The target is an Rrf2 family transcriptional regulator from Enterobacteriaceae, or possibly just one domain of it. Its binding site is a largely helical surface of nonpolar side chains mixed with polar ones, with several loops contributing.

Target sequence: MMKDNSGSQRASVAVMVMIKFVKQYTGKPISLRQLSKETVSLSYLEQIFRYLRESSLVKATRGPGGGYIPTKENYSVGDIVRAMKCSGLYTQHVILAALDNISLTSLQEDTNYQLSAIE

The starting design is a helical minibinder of 64 residues: MTEEELFKKYKPKLKKILGDFASDDSIDFYLKLHYELIKSNPKAYDIFLKHIEDIKKDVERRRQ

The predicted pose of the binder on its target:
Amino acid sequence: MMKDNSGSQRASVAVMVMIKFVKQYTGKPISLRQLSKETVSLSYLEQIFRYLRESSLVKATRGPGGGYIPTKENYSVGDIVRAMKCSGLYTQHVILAALDNISLTSLQEDTNYQLSAIE
Amino acid sequence: MTEEELFKKYKPKLKKILGDFASDDSIDFYLKLHYELIKSNPKAYDIFLKHIEDIKKDVERRRQ
Repeated sequence: MMKDNSGSQRASVAVMVMIKFVKQYTGKPISLRQLSKETVSLSYLEQIFRYLRESSLVKATRGPGGGYIPTKENYSVGDIVRAMKCSGLYTQHVILAALDNISLTSLQEDTNYQLSAIE
Repeated sequence: MTEEELFKKYKPKLKKILGDFASDDSIDFYLKLHYELIKSNPKAYDIFLKHIEDIKKDVERRRQ
């Protein structure tokens, strides 16, 4: 089992995890154990959320009922990619600028699926 | 749509659009990221198509 693009896989998983996290958030912290029921293993979530916390995209809360809370109302795919420390591609500012234009909210929207013409 | 089909269709377009602004590896990363998003949520395909056009406009502006 060899994967030669683990950075992009980690980033895509993190985006999907954050979509679920934001969707589940009702104003109360969400534990990683709770989130793992719908996403990926607890161990992998701990890794992802360490990166997110270090980038100030989420904030940890302690004690009973503790977990994570978001620090922003809206996230972009670029925010997440930047946090995942995909260093070989982190410096490609045109790519990151494009990813900053994709909000996680747009990936959640219940919109009619349509193919747009791109000449 | 498979990963191979997505790359075959869109990597040449992105290489033409981006030229020297992005390496092959960064284009591969971008496409693999979008493939995974589309696999998880098919409506992400329309978002991907729109953002290719945004990249094209951004590059055109930067080349001015």

The structures and binding effects described here may be plausible, but all are computed and none is measured.

At the start, the binder's second helix lies along the target's Ser8 to Met16 stretch and reaches Ile95 and Leu99, while its third helix meets Val94, Ala98 and Ile102. Every substitution is in the binder, and each mutant is built from the running best and compared with it.

The first mutant combines S26M and F29V, and the modelled interface deteriorates sharply. In the starting binder's second helix, Ser26 rests against the target's Gln92, and Phe29 spans Ser8, Ala11, Val81, Cys86 and Leu89. The mutant cannot be placed reliably. Valine probably fills too little of the ring's space, though methionine may share the blame.

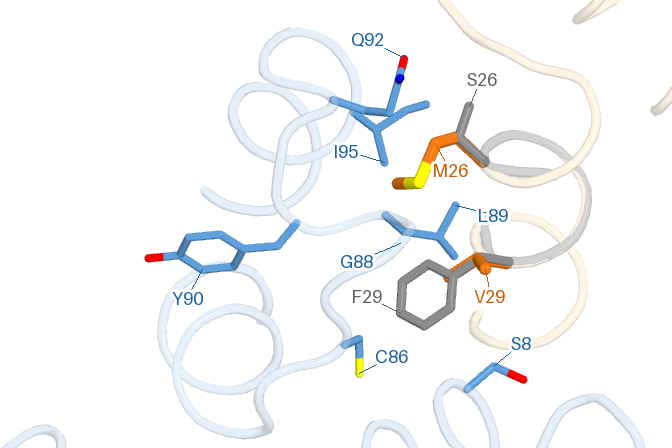
S26M and F29V, overlaid on the earlier pose near the target's Ser8, Leu89 and Gln92, with old side chains gray, new ones orange and target residues blue. In every panel, a dashed line is a polar contact in that particular model; the text follows the consensus of the predictions, so the two can differ.

With L18V and P42L, the modelled interface deteriorates. Leu18, in the binder's first helix, only grazes the target's Val94, and Pro42, in the third, has no lasting contact. The mutant's position is uncertain, and those sparse contacts do not explain why.

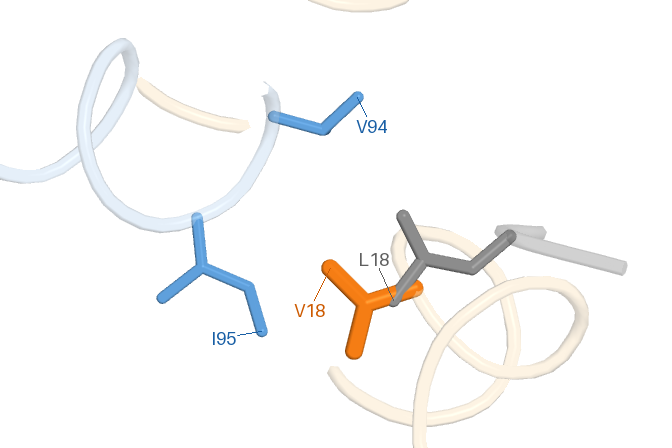
L18V beside the target's Val94 and Ile95.

I47V leaves the modelled interface essentially unchanged. In the third helix, isoleucine lies against the target's Ile102 and Ser106, whereas valine meets Ile102 and Leu107. A slightly smaller branched, nonpolar side chain seems adequate here, but it is not adopted.

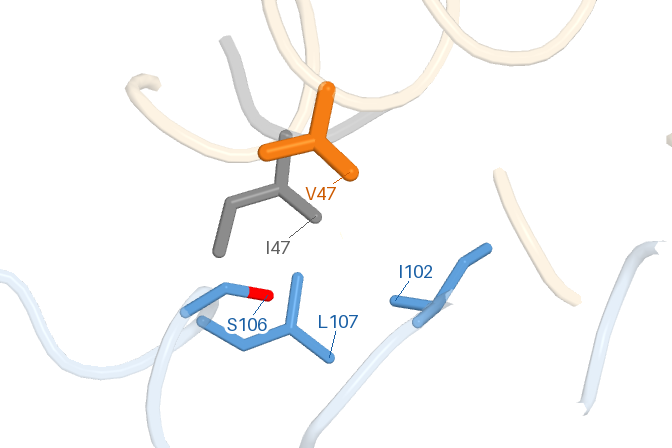
I47V with the target's Ile102, Ser106 and Leu107.

Pairing S26R with I55V makes the modelled interface deteriorate. The binder's Ser26 sits against the target's Gln92, and its third-helix Ile55 against Ala98, but the mutant has no dependable pose. Arginine could crowd its site, or valine could fall short of the alanine.

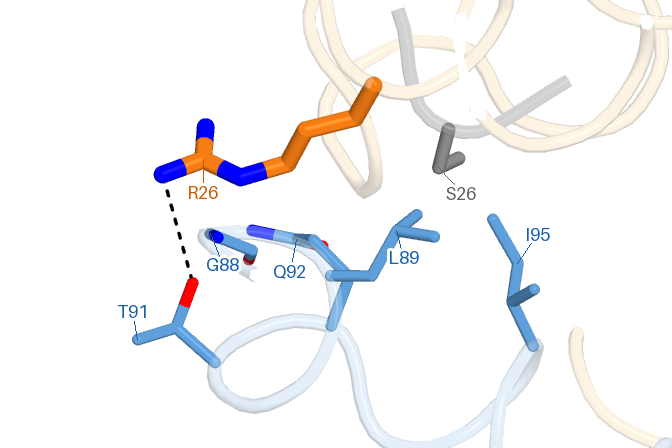
S26R near the target's Leu89, Gln92 and Ile95.

The modelled interface improves with S23T. Ser23, in the loop before the binder's second helix, hardly reaches the target's Gln92, whereas threonine hydrogen-bonds to it through the binder's backbone. The binder's Leu18 also settles against Val94. Since the bond uses the backbone, the branched side chain may help by steadying the loop. This mutant becomes the running best.

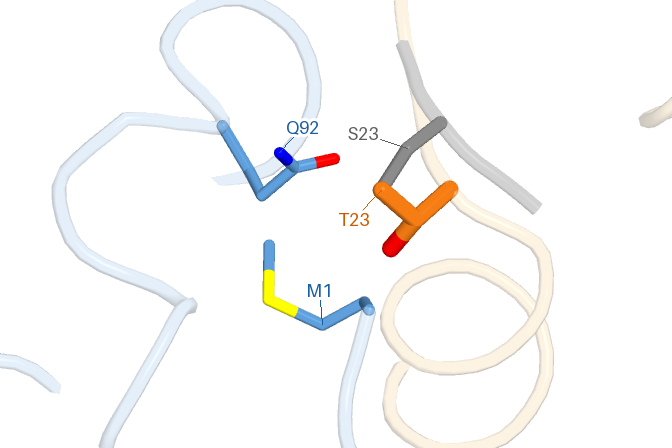
S23T with the target's Met1 and Gln92.

Under F29M, the modelled interface deteriorates. Methionine keeps the target's Ser8, Ala11 and Leu89 but loses Val81. The binder's Thr23 and Ser26 both lose hydrogen bonds to Gln92, although its His51 gains one to the backbone of Ala98. A flexible chain appears to be a poor substitute for a broad, rigid ring.

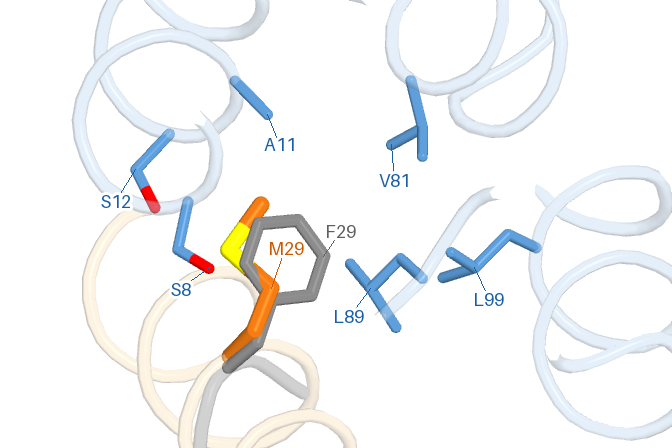
F29M among the target's Ser8, Ala11, Val81 and Leu89.

D25L also makes the modelled interface deteriorate. Asp25 brushes the target's Met2, and leucine finds no steady partner, so the contacts explain little. Aspartate often stabilizes the beginning of a helix, which could be its role in the binder's second.

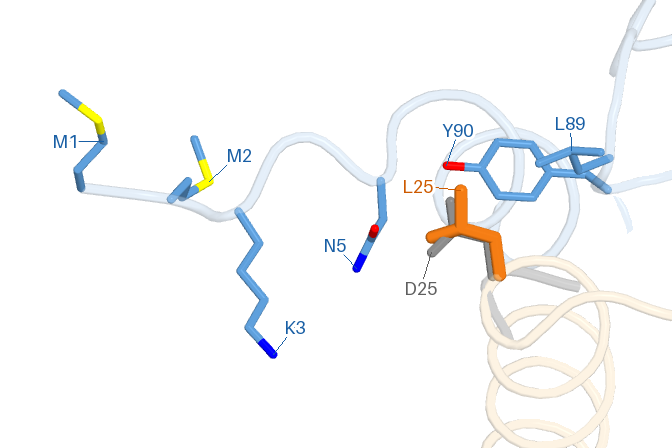
D25L near the target's Met2, Asn5 and Leu89.

When Y30F joins L37E, the modelled interface deteriorates severely. In the second helix, Tyr30 covers the target's Ile95 and Leu99, while Leu37 meets Met16 and Leu107. No reliable pose emerges for the mutant. Placing a charge against those greasy residues seems costlier than removing a hydroxyl, but neither substitution is tested alone.

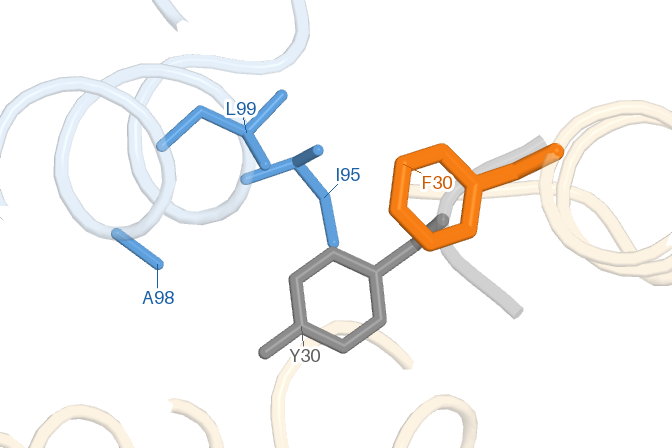
Y30F, overlaid on the earlier pose by the target's Ile95, Ala98 and Leu99.

E5D makes no appreciable difference to the modelled interface. Neither acid holds on to the target from this first-helix position. The binder's Ala22 picks up a contact with the target's Ile95, but the running best stays as it is.

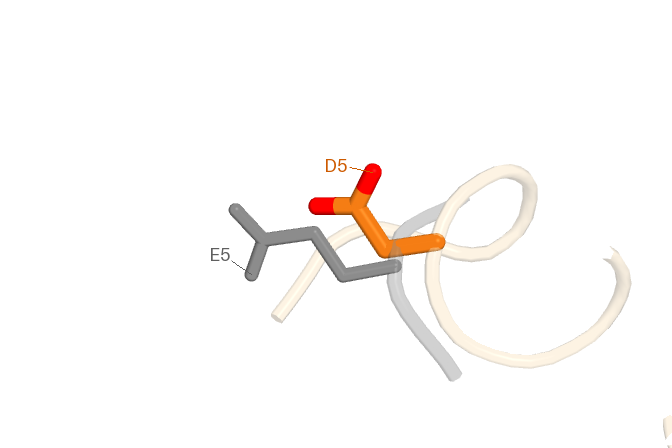
E5D, with no target residue close enough to draw.

With E36W, the modelled interface deteriorates. The second-helix glutamate just skims the target's Met16, while tryptophan spreads over Gln9, Ser12 and Met16. Elsewhere, the binder's Thr23 and Ser26 lose their hydrogen bonds to Gln92, and its His51 leaves Asn101. New bonds form from the binder's Phe21 to Gln92 and from His51 to Ala98. The bulky ring may gain its local contact by nudging the binder into a poorer overall fit.

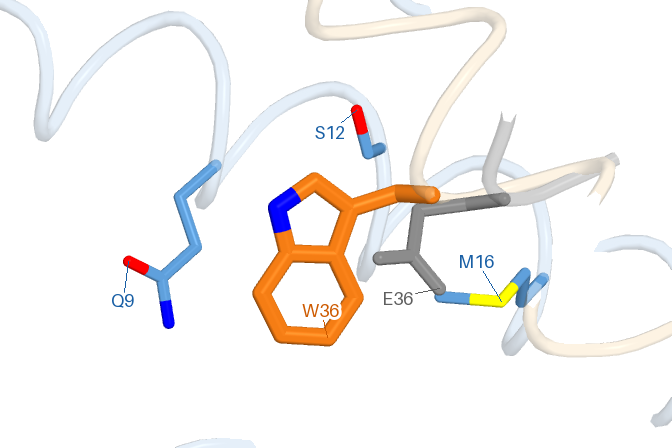
E36W against the target's Gln9, Ser12 and Met16.

The next mutant carries D25N and I55M, and the modelled interface deteriorates. Asparagine gives up the faint contact with the target's Met2, while methionine meets Ala98 just as isoleucine does. Such small contact changes leave the cause unclear.

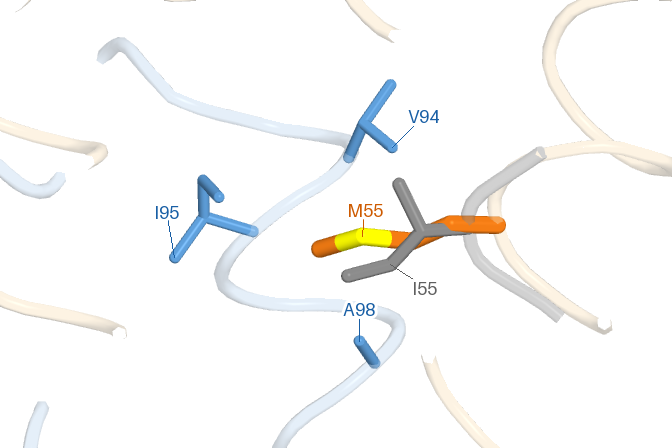
I55M near the target's Val94, Ile95 and Ala98.

S26A together with S40W improves the modelled interface. Alanine cannot make serine's hydrogen bond to the target's Gln92, but stays nestled against it. Further along the second helix, Ser40 touches only Met16, whereas tryptophan reaches Ile19 as well. The binder's Ala22 and Thr23 also gain packing against Ile95 and Gln92, respectively. Covering more nonpolar surface is a plausible benefit, though the credit cannot be divided. Both substitutions enter the running best.

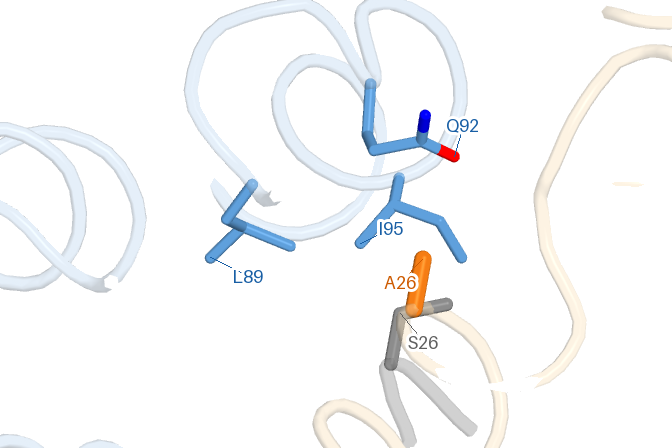
S26A with the target's Leu89, Gln92 and Ile95.

A22K plus I47N causes the modelled interface to deteriorate badly. In the binder's loop, lysine abandons alanine's contact with the target's Ile95. Asparagine loses Ile102 and merely brushes Ser106 and Leu107. The binder's Leu18 gains Ile95, but its Phe21 leaves Val94 and the Thr23 bond to Gln92 disappears. Both substitutions put polar groups beside target isoleucines, a likely mismatch.

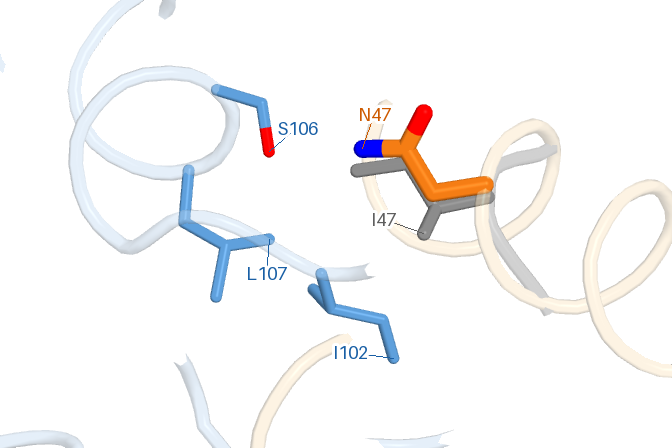
I47N near the target's Ile102, Ser106 and Leu107.

The modelled interface deteriorates heavily with A22L and D54E. Leucine keeps the target's Ile95 and adds Thr91, while either acid at third-helix position 54 scarcely reaches Asn101. However, the binder's Leu18 and Phe21 both leave Val94, and Thr23 loses its bond to Gln92. As with lysine, a larger residue at 22 may displace the loop, although both mutants carry another substitution.

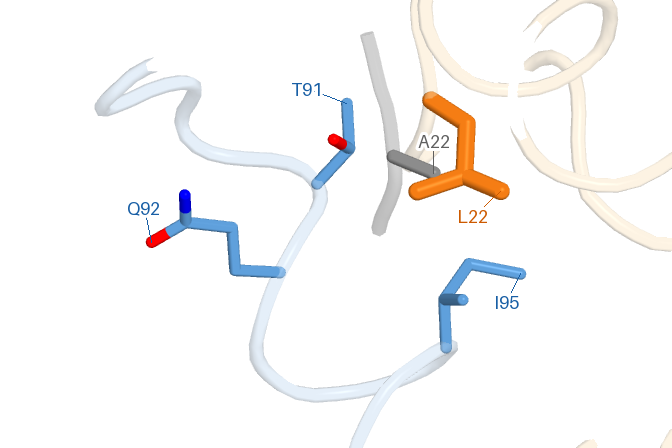
A22L beside the target's Thr91, Gln92 and Ile95.

Combining D25V with F29M, the next mutant sees the modelled interface deteriorate steeply. Position 25 has no steady target contact before or after. Methionine at 29 gains the target's Gly88 but loses Ala11 and Val81, and the binder's Ala22 and Thr23 lose their packing on Ile95 and Gln92. Losing Val81 echoes F29M alone, while valine, which is unfavorable in helices, may add to the cost.

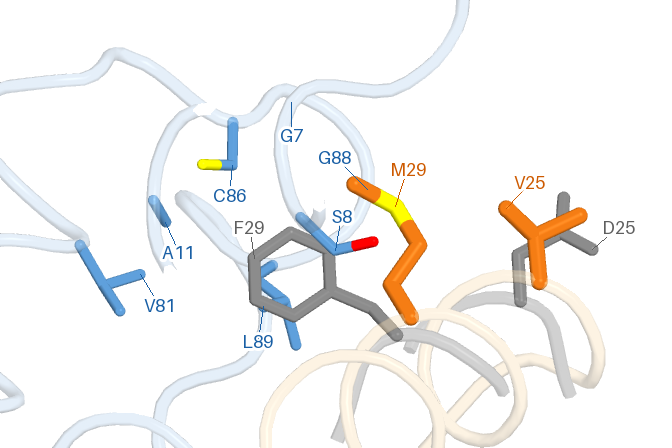
D25V and F29M near the target's Ala11, Val81, Gly88 and Leu89.

After E3K, the modelled interface is about the same. Glutamate in the binder's first helix touches the target's Met1, and lysine does not. That contact appears dispensable, and the substitution is not kept.

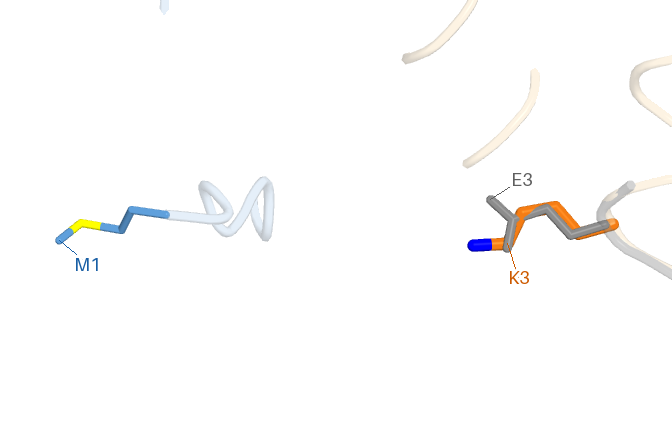
E3K near the target's Met1.

L33E and L37Q together make the modelled interface deteriorate drastically. On the second helix, Leu33 fits against the target's Ala11, Ser12 and Leu99, and Leu37 against Val15. The mutant has no trustworthy pose. Burying polar groups on this mostly nonpolar surface would strip them of water with little in return, which probably explains the loss.

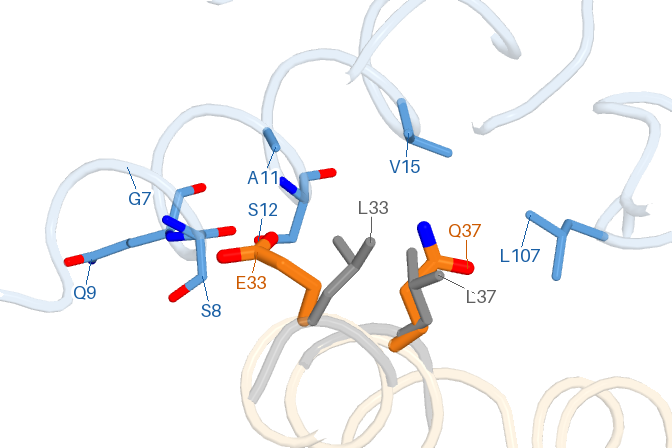
L33E and L37Q, overlaid on the earlier pose near the target's Ala11, Ser12 and Val15.

With F29L alone, the modelled interface deteriorates greatly. Phenylalanine reaches the target's Gly7, Ser8, Ala11, Val81, Cys86 and Leu89, but leucine retains only a glancing touch on Ser8. The binder's Leu18 and Thr23 also lose their packing on Val94 and Gln92. Considered alongside valine and methionine, this suggests that the site needs the ring's size and shape as well as its hydrophobicity.

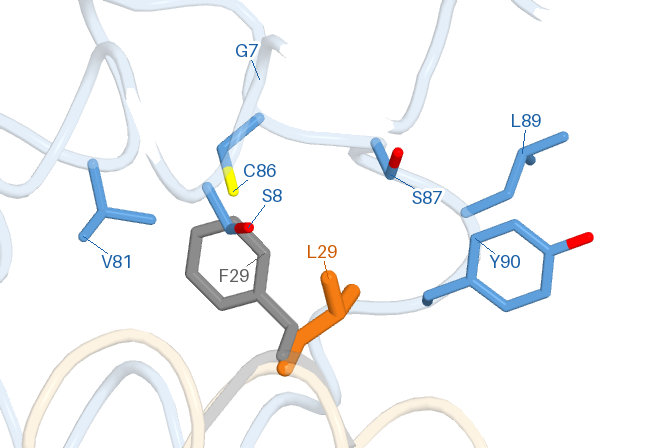
F29L near the target's Ser8, Val81, Cys86 and Leu89.

L49K with H51N improves the modelled interface substantially. Both lie in the third helix, where position 49 makes no steady target contact with either side chain. Asn51 keeps histidine's packing on the target's Ala98 and Ile102 and adds a hydrogen bond to the Ala98 backbone. The binder's Asp54 now bonds to Asn101, though Thr23 loses some packing on Gln92. The compact amide may let the helix seat better, and lysine may suit a position facing away from the target, but their effects are not separated. Both are carried forward.

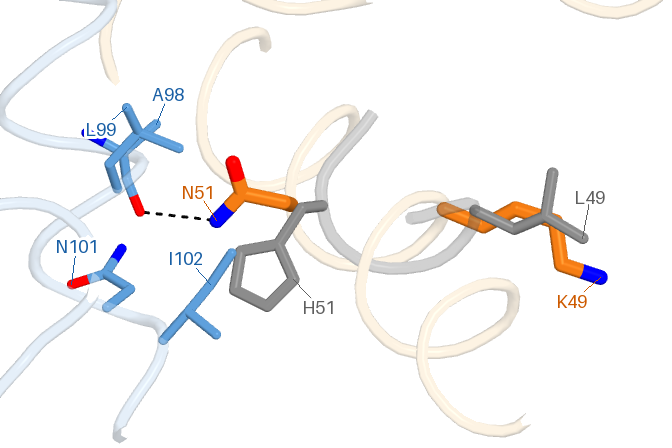
L49K and H51N near the target's Ala98, Asn101 and Ile102.

That mutant is the best design overall. It carries S23T, S26A, S40W, L49K and H51N, and its modelled interface is confidently placed and much improved over the start.

Final sequence: MTEEELFKKYKPKLKKILGDFATDDAIDFYLKLHYELIKWNPKAYDIFKKNIEDIKKDVERRRQ

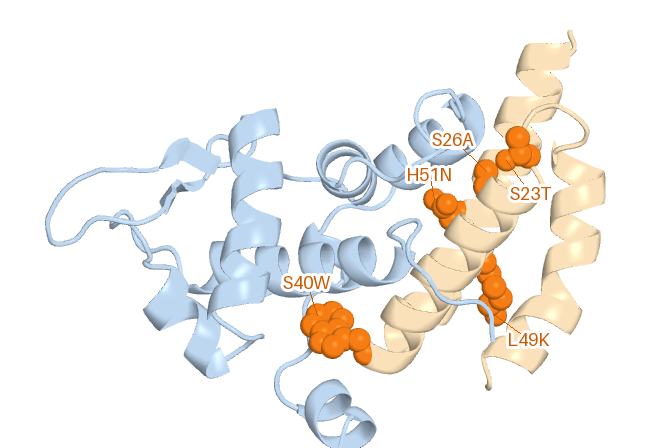
The final complex, with the target pale blue, the binder pale orange and side chains that differ from the start as orange spheres.

For this target, the predictions favor a nonpolar face on the binder's second helix. The clearest preference is for phenylalanine at 29, against the target's Ser8, Val81, Cys86 and Leu89. Paired substitutions also support leucines at 33 and 37, facing Ala11, Leu99 and Val15, and tryptophan at 40, over Met16 and Ile19. The binder's Tyr30 completes this face against Ile95 and Leu99.

Near the target's Gln92, the models favor threonine at binder position 23 and, less certainly, small residues at 22 and 26. On the third helix, they accept isoleucine or valine at 47 against the target's Ile102. The best design also has Asn51 bonding to the target's Ala98 backbone and Asp54 bonding to Asn101, with lysine at 49.

The predictions argue against aliphatic replacements for the binder's Phe29, polar or charged groups at 33, 37 or 47, tryptophan at 36, and replacing Asp25. Extra contact seems to help only when the rest of the interface can stay seated.